A binder for this site on the prophage damage-inducible protein has a mixed surface to satisfy. Leucines and other nonpolar side chains, which favor burial, lie among charged groups that give up their water only at a cost. The binder here is a nanobody, with three variable loops (CDR1 to CDR3) on a framework, and residues are numbered sequentially along each chain, without an antibody scheme. All structures and binding outcomes are computed, not measured.

Target sequence: MKVELTIDRTKKLPDGAVPALEKELLKRLNNQYENCSLIIRRAGSDGLSVFGGDKDDKKQIEKDPSGNLGKR

Starting nanobody: QVQLVETGGGLVQAGGSLRLSCVASGGSSIILEMGWFRQAPGKERDFVAGITVPVGFTYYQDSVKGRFTISRDNAKNTVYLQMNSLKPEDTAVYYCKAQLISLRPRPTLYDVWGRGTLVTVSS

The two are predicted to dock like this:
Amino acid sequence: MKVELTIDRTKKLPDGAVPALEKELLKRLNNQYENCSLIIRRAGSDGLSVFGGDKDDKKQIEKDPSGNLGKR
Amino acid sequence: QVQLVETGGGLVQAGGSLRLSCVASGGSSIILEMGWFRQAPGKERDFVAGITVPVGFTYYQDSVKGRFTISRDNAKNTVYLQMNSLKPEDTAVYYCKAQLISLRPRPTLYDVWGRGTLVTVSS
């Protein structure tokens, strides 16, 4: 199973935020699923995609109408 | 499924203080962020304050900076909003919001909102 988390480029993140999230998320994924890999990248919107399980079953992040929480 | 429950709203005189709490409960979800929004009558819901969960980075709307403080209890999936020097324009329903990843039945990114708690600041 491969998981990709995208974080909106407009969100400001301090140094260390992505590595810390990656460590915790991968730990939790491996506790629930065998042979998980995780990629976190910056992109045009928040999102999460799953590969190597059921195909085409990814969920879209809901639009964030709030200003700063959605943008950071 | 994760649920968010706000407490601590009420009536307070201008210049007073309130502390709001938001408890996230349920599921095997990973919380990425939590924050507070507010909606005054006839207005859109506005961002107030937010905190990133693993790192604890905080950020605020300019109008509340220096008066409001968001904090997190690391052990309890709880965030707080300490509101000091309250003004009548702070009167609103305050909503807690979280962005999270649900792990089952498959990894999914969600936003969740609380039901809100009313804060009324009288002059």

The way I see it, S28L in CDR1 is a non-event for predicted binding. Serine only grazes the target's Arg28, and leucine, in a shifted pose, only grazes Arg28 and Gln32. The extra nonpolar surface probably finds little to bury, and the starting design remains the running best.

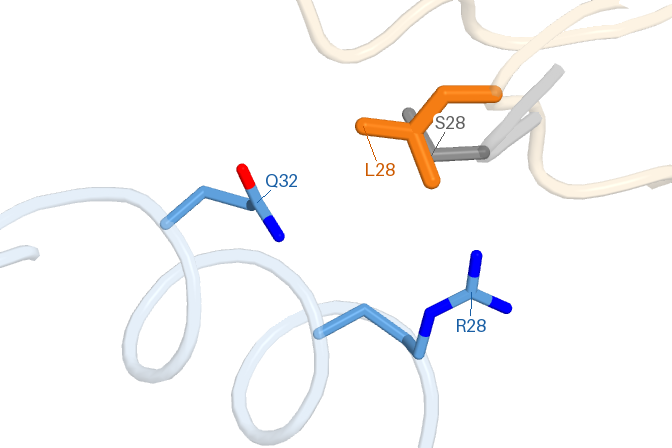
S28L near target Arg28 and Gln32, with the old side chain gray, the new one orange and target residues blue. The close-ups each come from a single predicted structure, whose polar contacts are dashed; the text follows the consensus of the predictions, so the two can differ.

Set against the running best, Q99R in CDR3 is predicted to outperform it. Glutamine hydrogen-bonds to the target's Asp46, whereas arginine forms a salt bridge there, lies against target Ile61 and hydrogen-bonds to the backbone of Leu69. Charge pairing and longer reach seem to outweigh the nearby positive charge of target Lys11. Arg99 is carried forward.

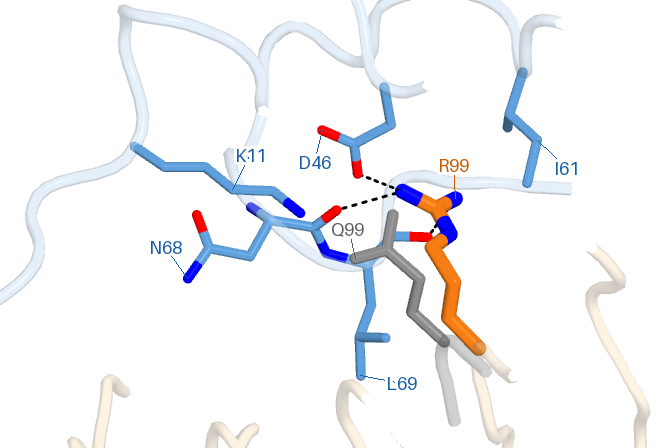
Q99R with target Lys11, Asp46, Ile61, Asn68 and Leu69.

Together, I30G in CDR1 and P107R and L109Q in CDR3 appear to impair predicted binding severely. The original residues cover much nonpolar target surface: Ile30 meets Leu25, Pro107 meets Met1, Leu29, Tyr33 and Val50, and Leu109 meets Leu48 and Ile61. Removing one side chain and making the others polar plausibly undoes this, but the variant cannot be placed reliably, so its contacts are unknown.

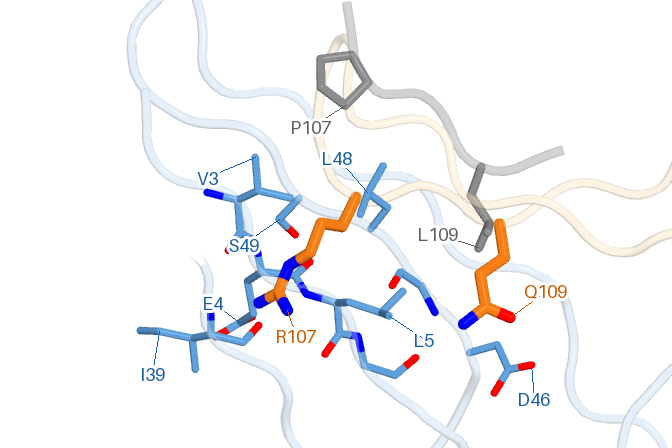
P107R and L109Q laid onto the earlier pose, with target residues including Leu5, Asp46 and Leu48.

I read T52Y in CDR2 as a gain for predicted binding. Threonine just brushes the target's Leu13, while tyrosine nestles among Ile7, Lys11, Leu13 and Leu21 and hydrogen-bonds to Lys11. A large ring with a polar tip seems suited to nonpolar surface bordered by charge. The pose also shifts, bringing binder Leu32 onto target Leu5, and Tyr52 joins Arg99 in the running best.

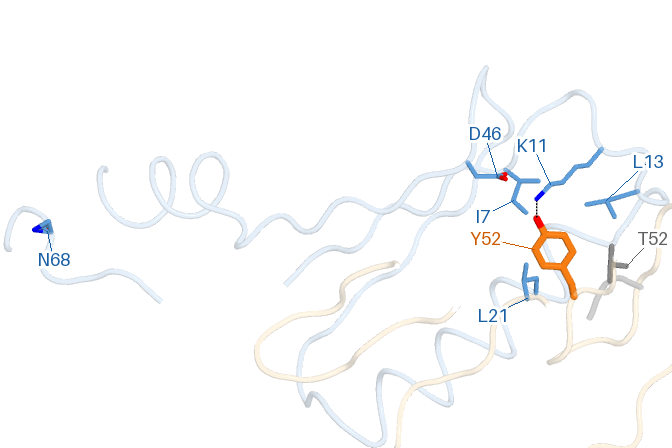
T52Y with target residues including Ile7, Lys11, Leu13 and Leu21.

Against the running best, Y59T in CDR2 is predicted to fall short. Tyrosine hydrogen-bonds to the target's Lys11 and rests against Lys11 and Leu13, but threonine only skims Lys12. It keeps a hydroxyl yet probably lacks the reach to use it.

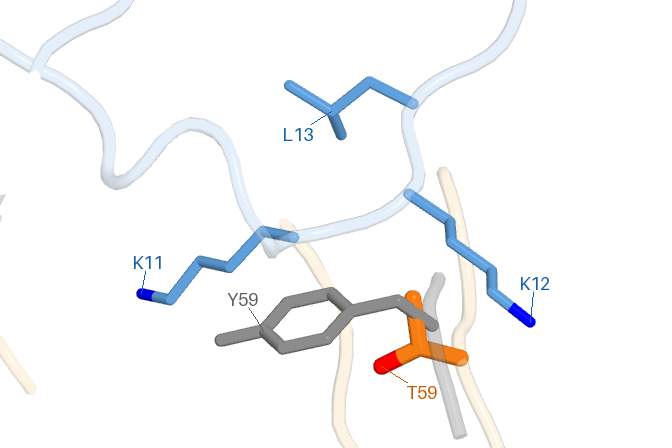
Y59T with target Lys11, Lys12 and Leu13.

T58V in CDR2 appears to have no real effect on predicted binding. Threonine and valine are similar in shape, and both sit at the fringe of the target's Lys12 and Leu13, so the hydroxyl seems dispensable. Thr58 stays.

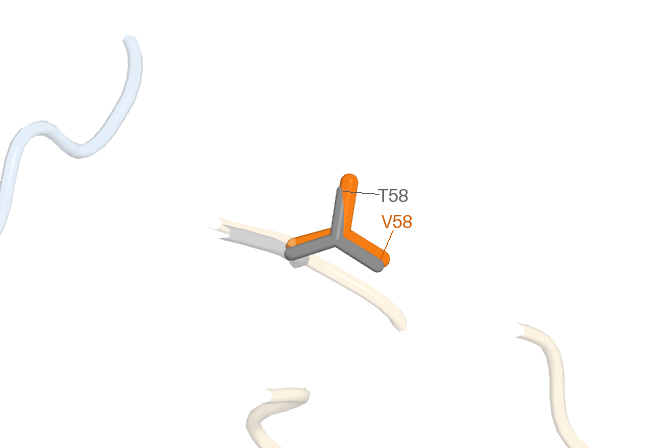
T58V, with no target residue close enough to be drawn.

As I see it, P54Q in CDR2 is a loss for predicted binding. Proline lies against the target's helical Leu21, Glu24 and Arg28, and glutamine trades that fit for a hydrogen bond to Arg28. The bond may not repay the lost packing and the loop stiffness that proline supplies.

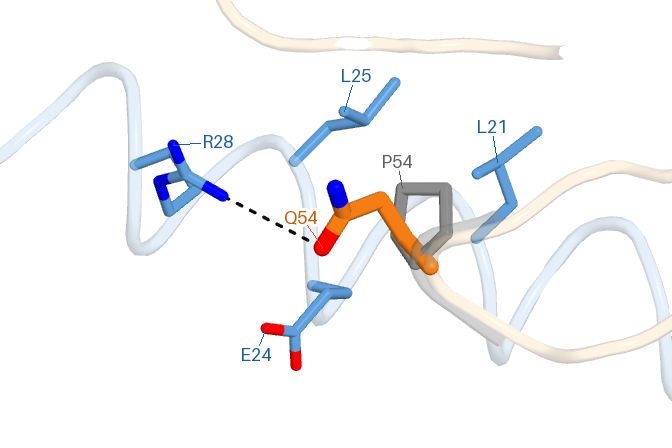
P54Q with target Leu21, Glu24, Leu25 and Arg28.

The set Y52H, F57W (both CDR2) and L103M (CDR3) is predicted to underperform the running best by a wide margin. In a shifted pose, His52 lacks tyrosine's contacts with target Ile7 and Leu21 and its hydrogen bond to Lys11. Trp57 keeps target Pro14 but leaves Ala17 and Ala20, while Met103 adds contacts with Arg28 and Leu29. The CDR2 losses are a plausible cause, though no change is isolated.

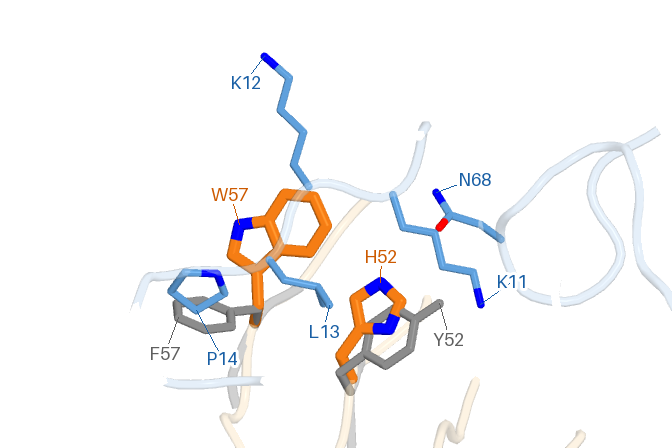
Y52H and F57W with target residues including Lys11, Leu13 and Pro14, the old binder laid onto the new pose.

Combined, Y52L, V55I and F57V in CDR2 appear to impair predicted binding. Leu52 holds the target's Leu13 and Leu21 but gives up Ile7 and Lys11, and Val57 retains only Pro14. Ile55 covers more of the target helix than valine does, apparently too little to offset losing both aromatic rings.

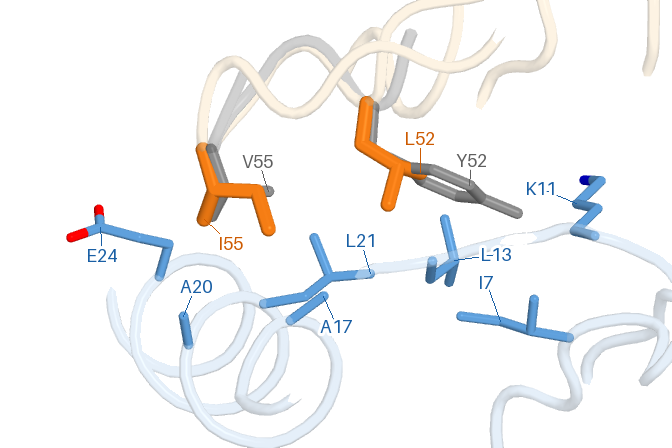
Y52L and V55I with target residues including Leu13, Ala17, Ala20 and Leu21.

To my eye, L32V in CDR1 is a loss for predicted binding. Leucine reaches the target's Leu5 and Leu21, whereas the shorter valine meets Leu25 instead. Nonpolar character alone seems insufficient here, and length matters too.

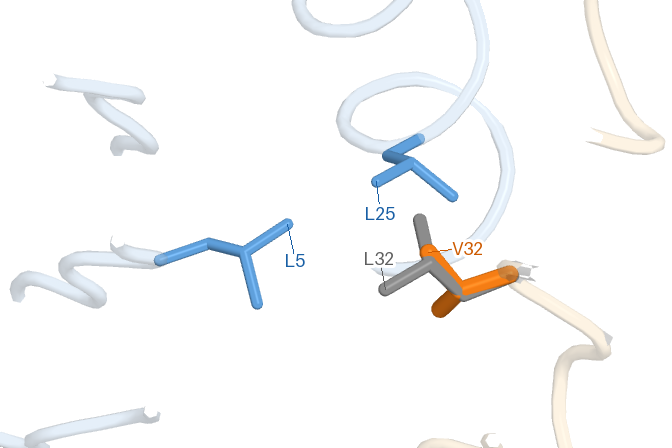
L32V with target Leu5 and Leu25, the old binder laid onto the new pose.

Compared with the running best, L32D is predicted to underperform. Aspartate makes only glancing contact with the target's Leu5, Leu21 and Leu25. As with valine, the leucine's fit is lost, and these neighbors offer a carboxylate no polar partner.

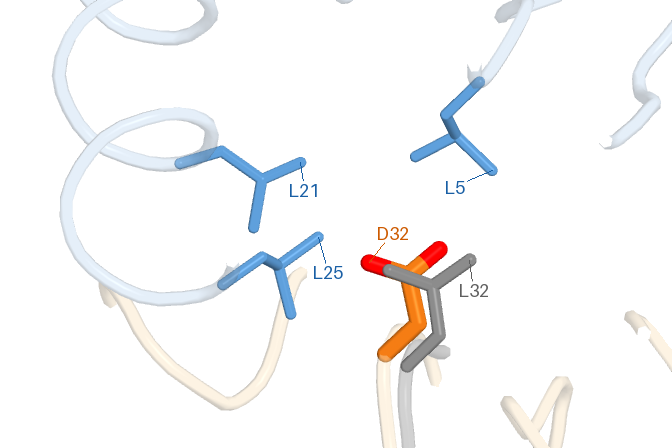
L32D with target Leu5, Leu21 and Leu25.

P54N and T58G in CDR2, with R99N in CDR3, appear to impair predicted binding greatly. Asn99 cannot form the salt bridge to the target's Asp46, Asn54 leaves Glu24 and Arg28 while hydrogen-bonding to the Ala20 backbone, and Gly58 has no lasting contact. The pose shifts and binder Tyr52 loses its bond to target Lys11, so the damage may have several sources.

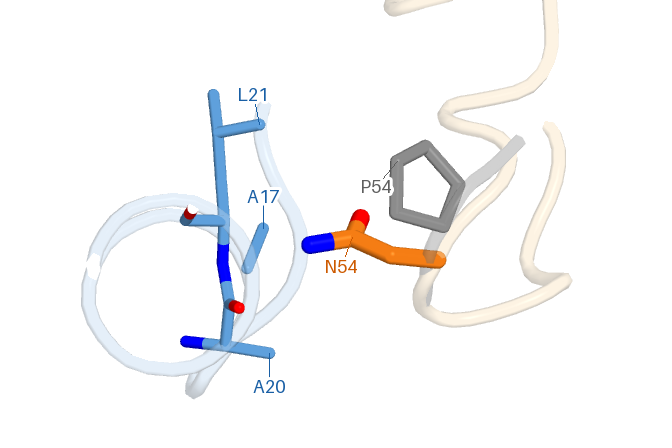
P54N with target Ala17, Ala20 and Leu21, the old binder laid onto the new pose.

I take I30R in CDR1, with P105F and T108H in CDR3, as a loss for predicted binding. Ile30 rests on the target's Leu25 and Arg28, but arginine finds no stable partner, perhaps repelled by Arg28. Phe105 gains a backbone hydrogen bond to target Tyr33, and His108 stays as peripheral as threonine. Position 30 is the likeliest cause, though it is not tested alone.

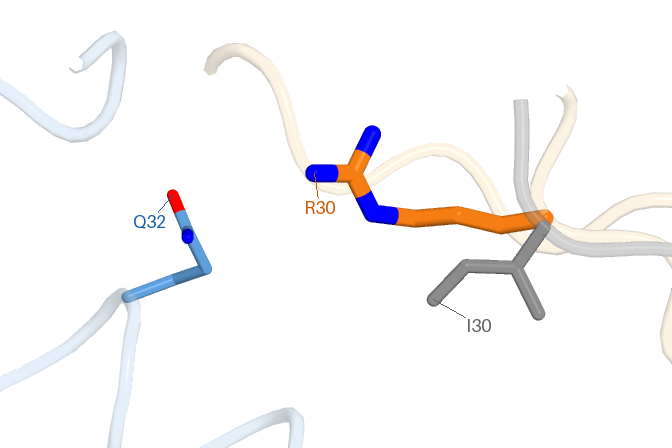
I30R with target Gln32, the old binder laid onto the new pose.

Next to the running best, the set Y52F, P54R and R99F is predicted to underperform badly. Phe52 keeps its nonpolar contacts but has no hydroxyl for the target's Lys11, and Phe99 touches target Asp46 without pairing its charge. Arg54 gains a salt bridge to target Glu24, but beside the like charge of Arg28. That new bridge evidently does not rescue the set.

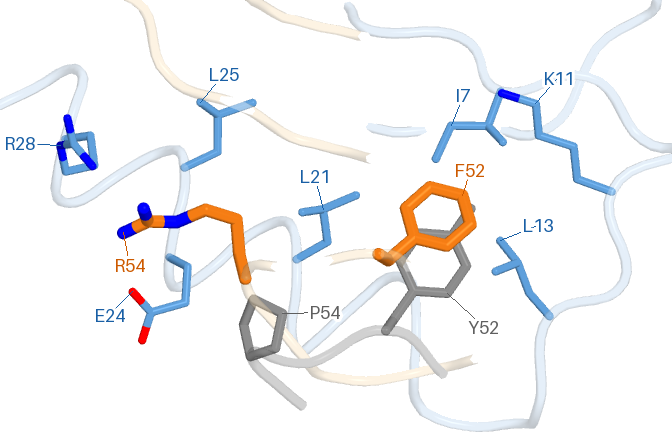
Y52F and P54R with target residues including Lys11, Leu21, Glu24 and Arg28.

T58L appears to impair predicted binding. Threonine's own contacts are faint and leucine makes no steady ones, so the cause is probably indirect: binder Phe57 moves from the target's Ala17 and Ala20 to Lys12 and Leu13. Since valine is tolerated, a small, beta-branched residue may help set the loop's shape.

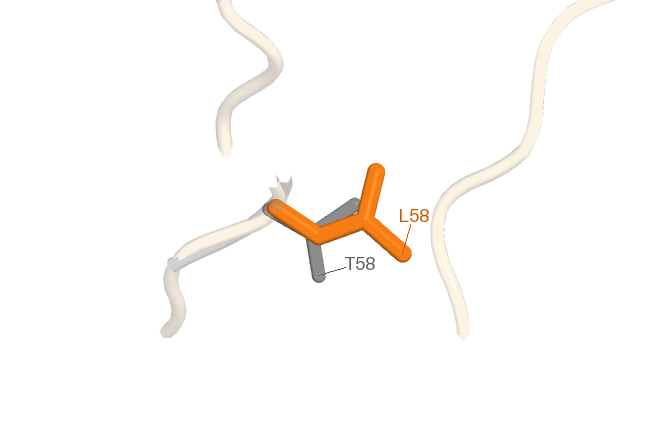
T58L, the old binder laid onto the new pose, with no target residue close enough to be drawn.

In my reading, F57Y and Y59F in CDR2, with R106Y in CDR3, are a large loss for predicted binding. Tyr57 leaves the target's Ala17 and Ala20, Phe59 lets go of Lys11 and Leu13, and position 106 remains marginal. In the shifted pose, binder Tyr52 also loses target Ile7 and Lys11. Even conservative aromatic swaps may unsettle this loop, although the blame cannot be divided.

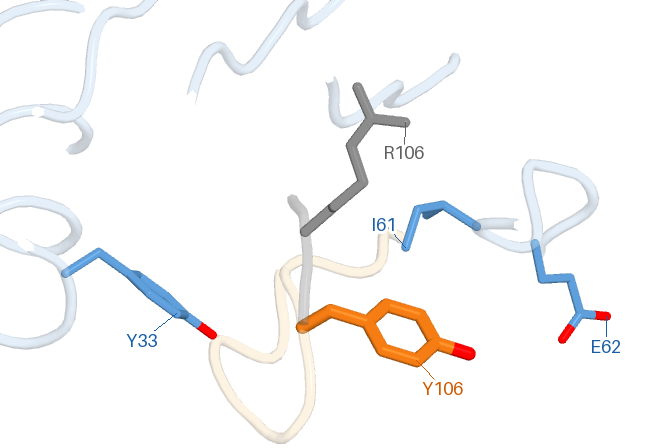
R106Y with target Tyr33, Ile61 and Glu62, the old binder laid onto the new pose.

Relative to the running best, R99Y is predicted to underperform heavily. Tyrosine lies against the target's Ile61 but forfeits the Asp46 salt bridge, and the shifted pose pulls binder Tyr52 from target Ile7, Lys11 and Leu21. This single change suggests that arginine helps anchor the whole arrangement.

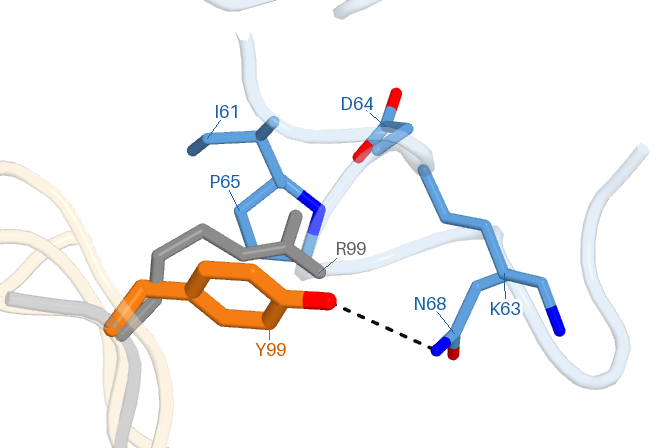
R99Y with target residues including Ile61, Asp64 and Asn68, the old binder laid onto the new pose.

E33T in CDR1, with R104K and P105L in CDR3, appears to improve predicted binding. Glu33 pairs with the target's Lys11 but sits near the like charge of Asp46, and threonine drops both interactions. Lys104 gains a backbone hydrogen bond to target Tyr33, while Leu105, like proline, makes only light contact. Elsewhere, binder Lys97 bonds to the target's Arg72 backbone and binder Arg106 meets target Asp64. Relieved repulsion or a resettled CDR3 could be responsible, and all three changes are carried forward.

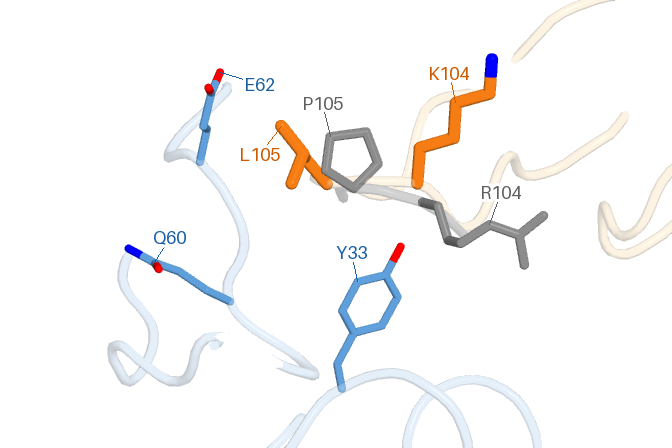
P105L and R104K with target Tyr33, Gln60 and Glu62, the old binder laid onto the new pose.

The best design overall combines E33T, T52Y, Q99R, R104K and P105L. It is predicted to bind far better than the start, with a confidently modelled interface.

Final nanobody: QVQLVETGGGLVQAGGSLRLSCVASGGSSIILTMGWFRQAPGKERDFVAGIYVPVGFTYYQDSVKGRFTISRDNAKNTVYLQMNSLKPEDTAVYYCKARLISLKLRPTLYDVWGRGTLVTVSS

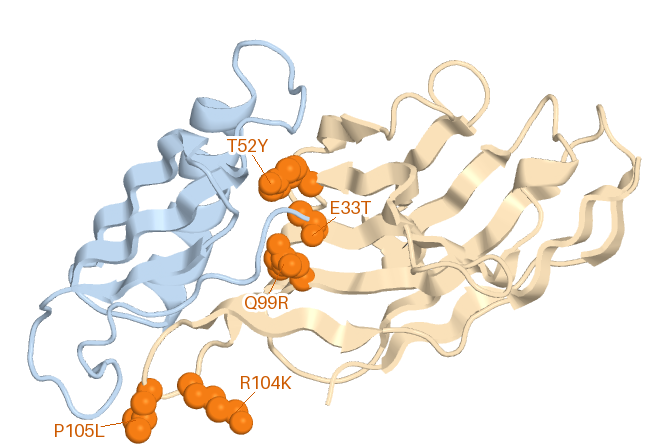
The final complex, target pale blue and binder pale orange, with side chains that differ from the start as orange spheres.

For this target, the predictions favor a nonpolar interface held by a few well-placed polar groups. The clearest preferences are arginine at binder position 99, paired with target Asp46, and tyrosine at 52, spanning target Ile7, Leu13 and Leu21 while bonding to Lys11. Single changes also support binder Leu32 against the target's leucines, Pro54 against its helix and the long aromatic Tyr59 beside Lys11 and Leu13. Binder Ile30, Phe57, Pro107 and Leu109 supply further nonpolar cover, though they are altered only in groups, and Ile101 contributes but is never varied. Removing the charge at binder position 33 is favored only in company with Lys104 and Leu105.

The predictions disfavor replacing Arg99 with the neutral side chains tried, shrinking the CDR2 aromatics, shortening or charging position 32, putting a flexible polar residue at 54 and enlarging position 58 to leucine. A new hydrogen bond or salt bridge is not expected to help much when it costs the packing around it.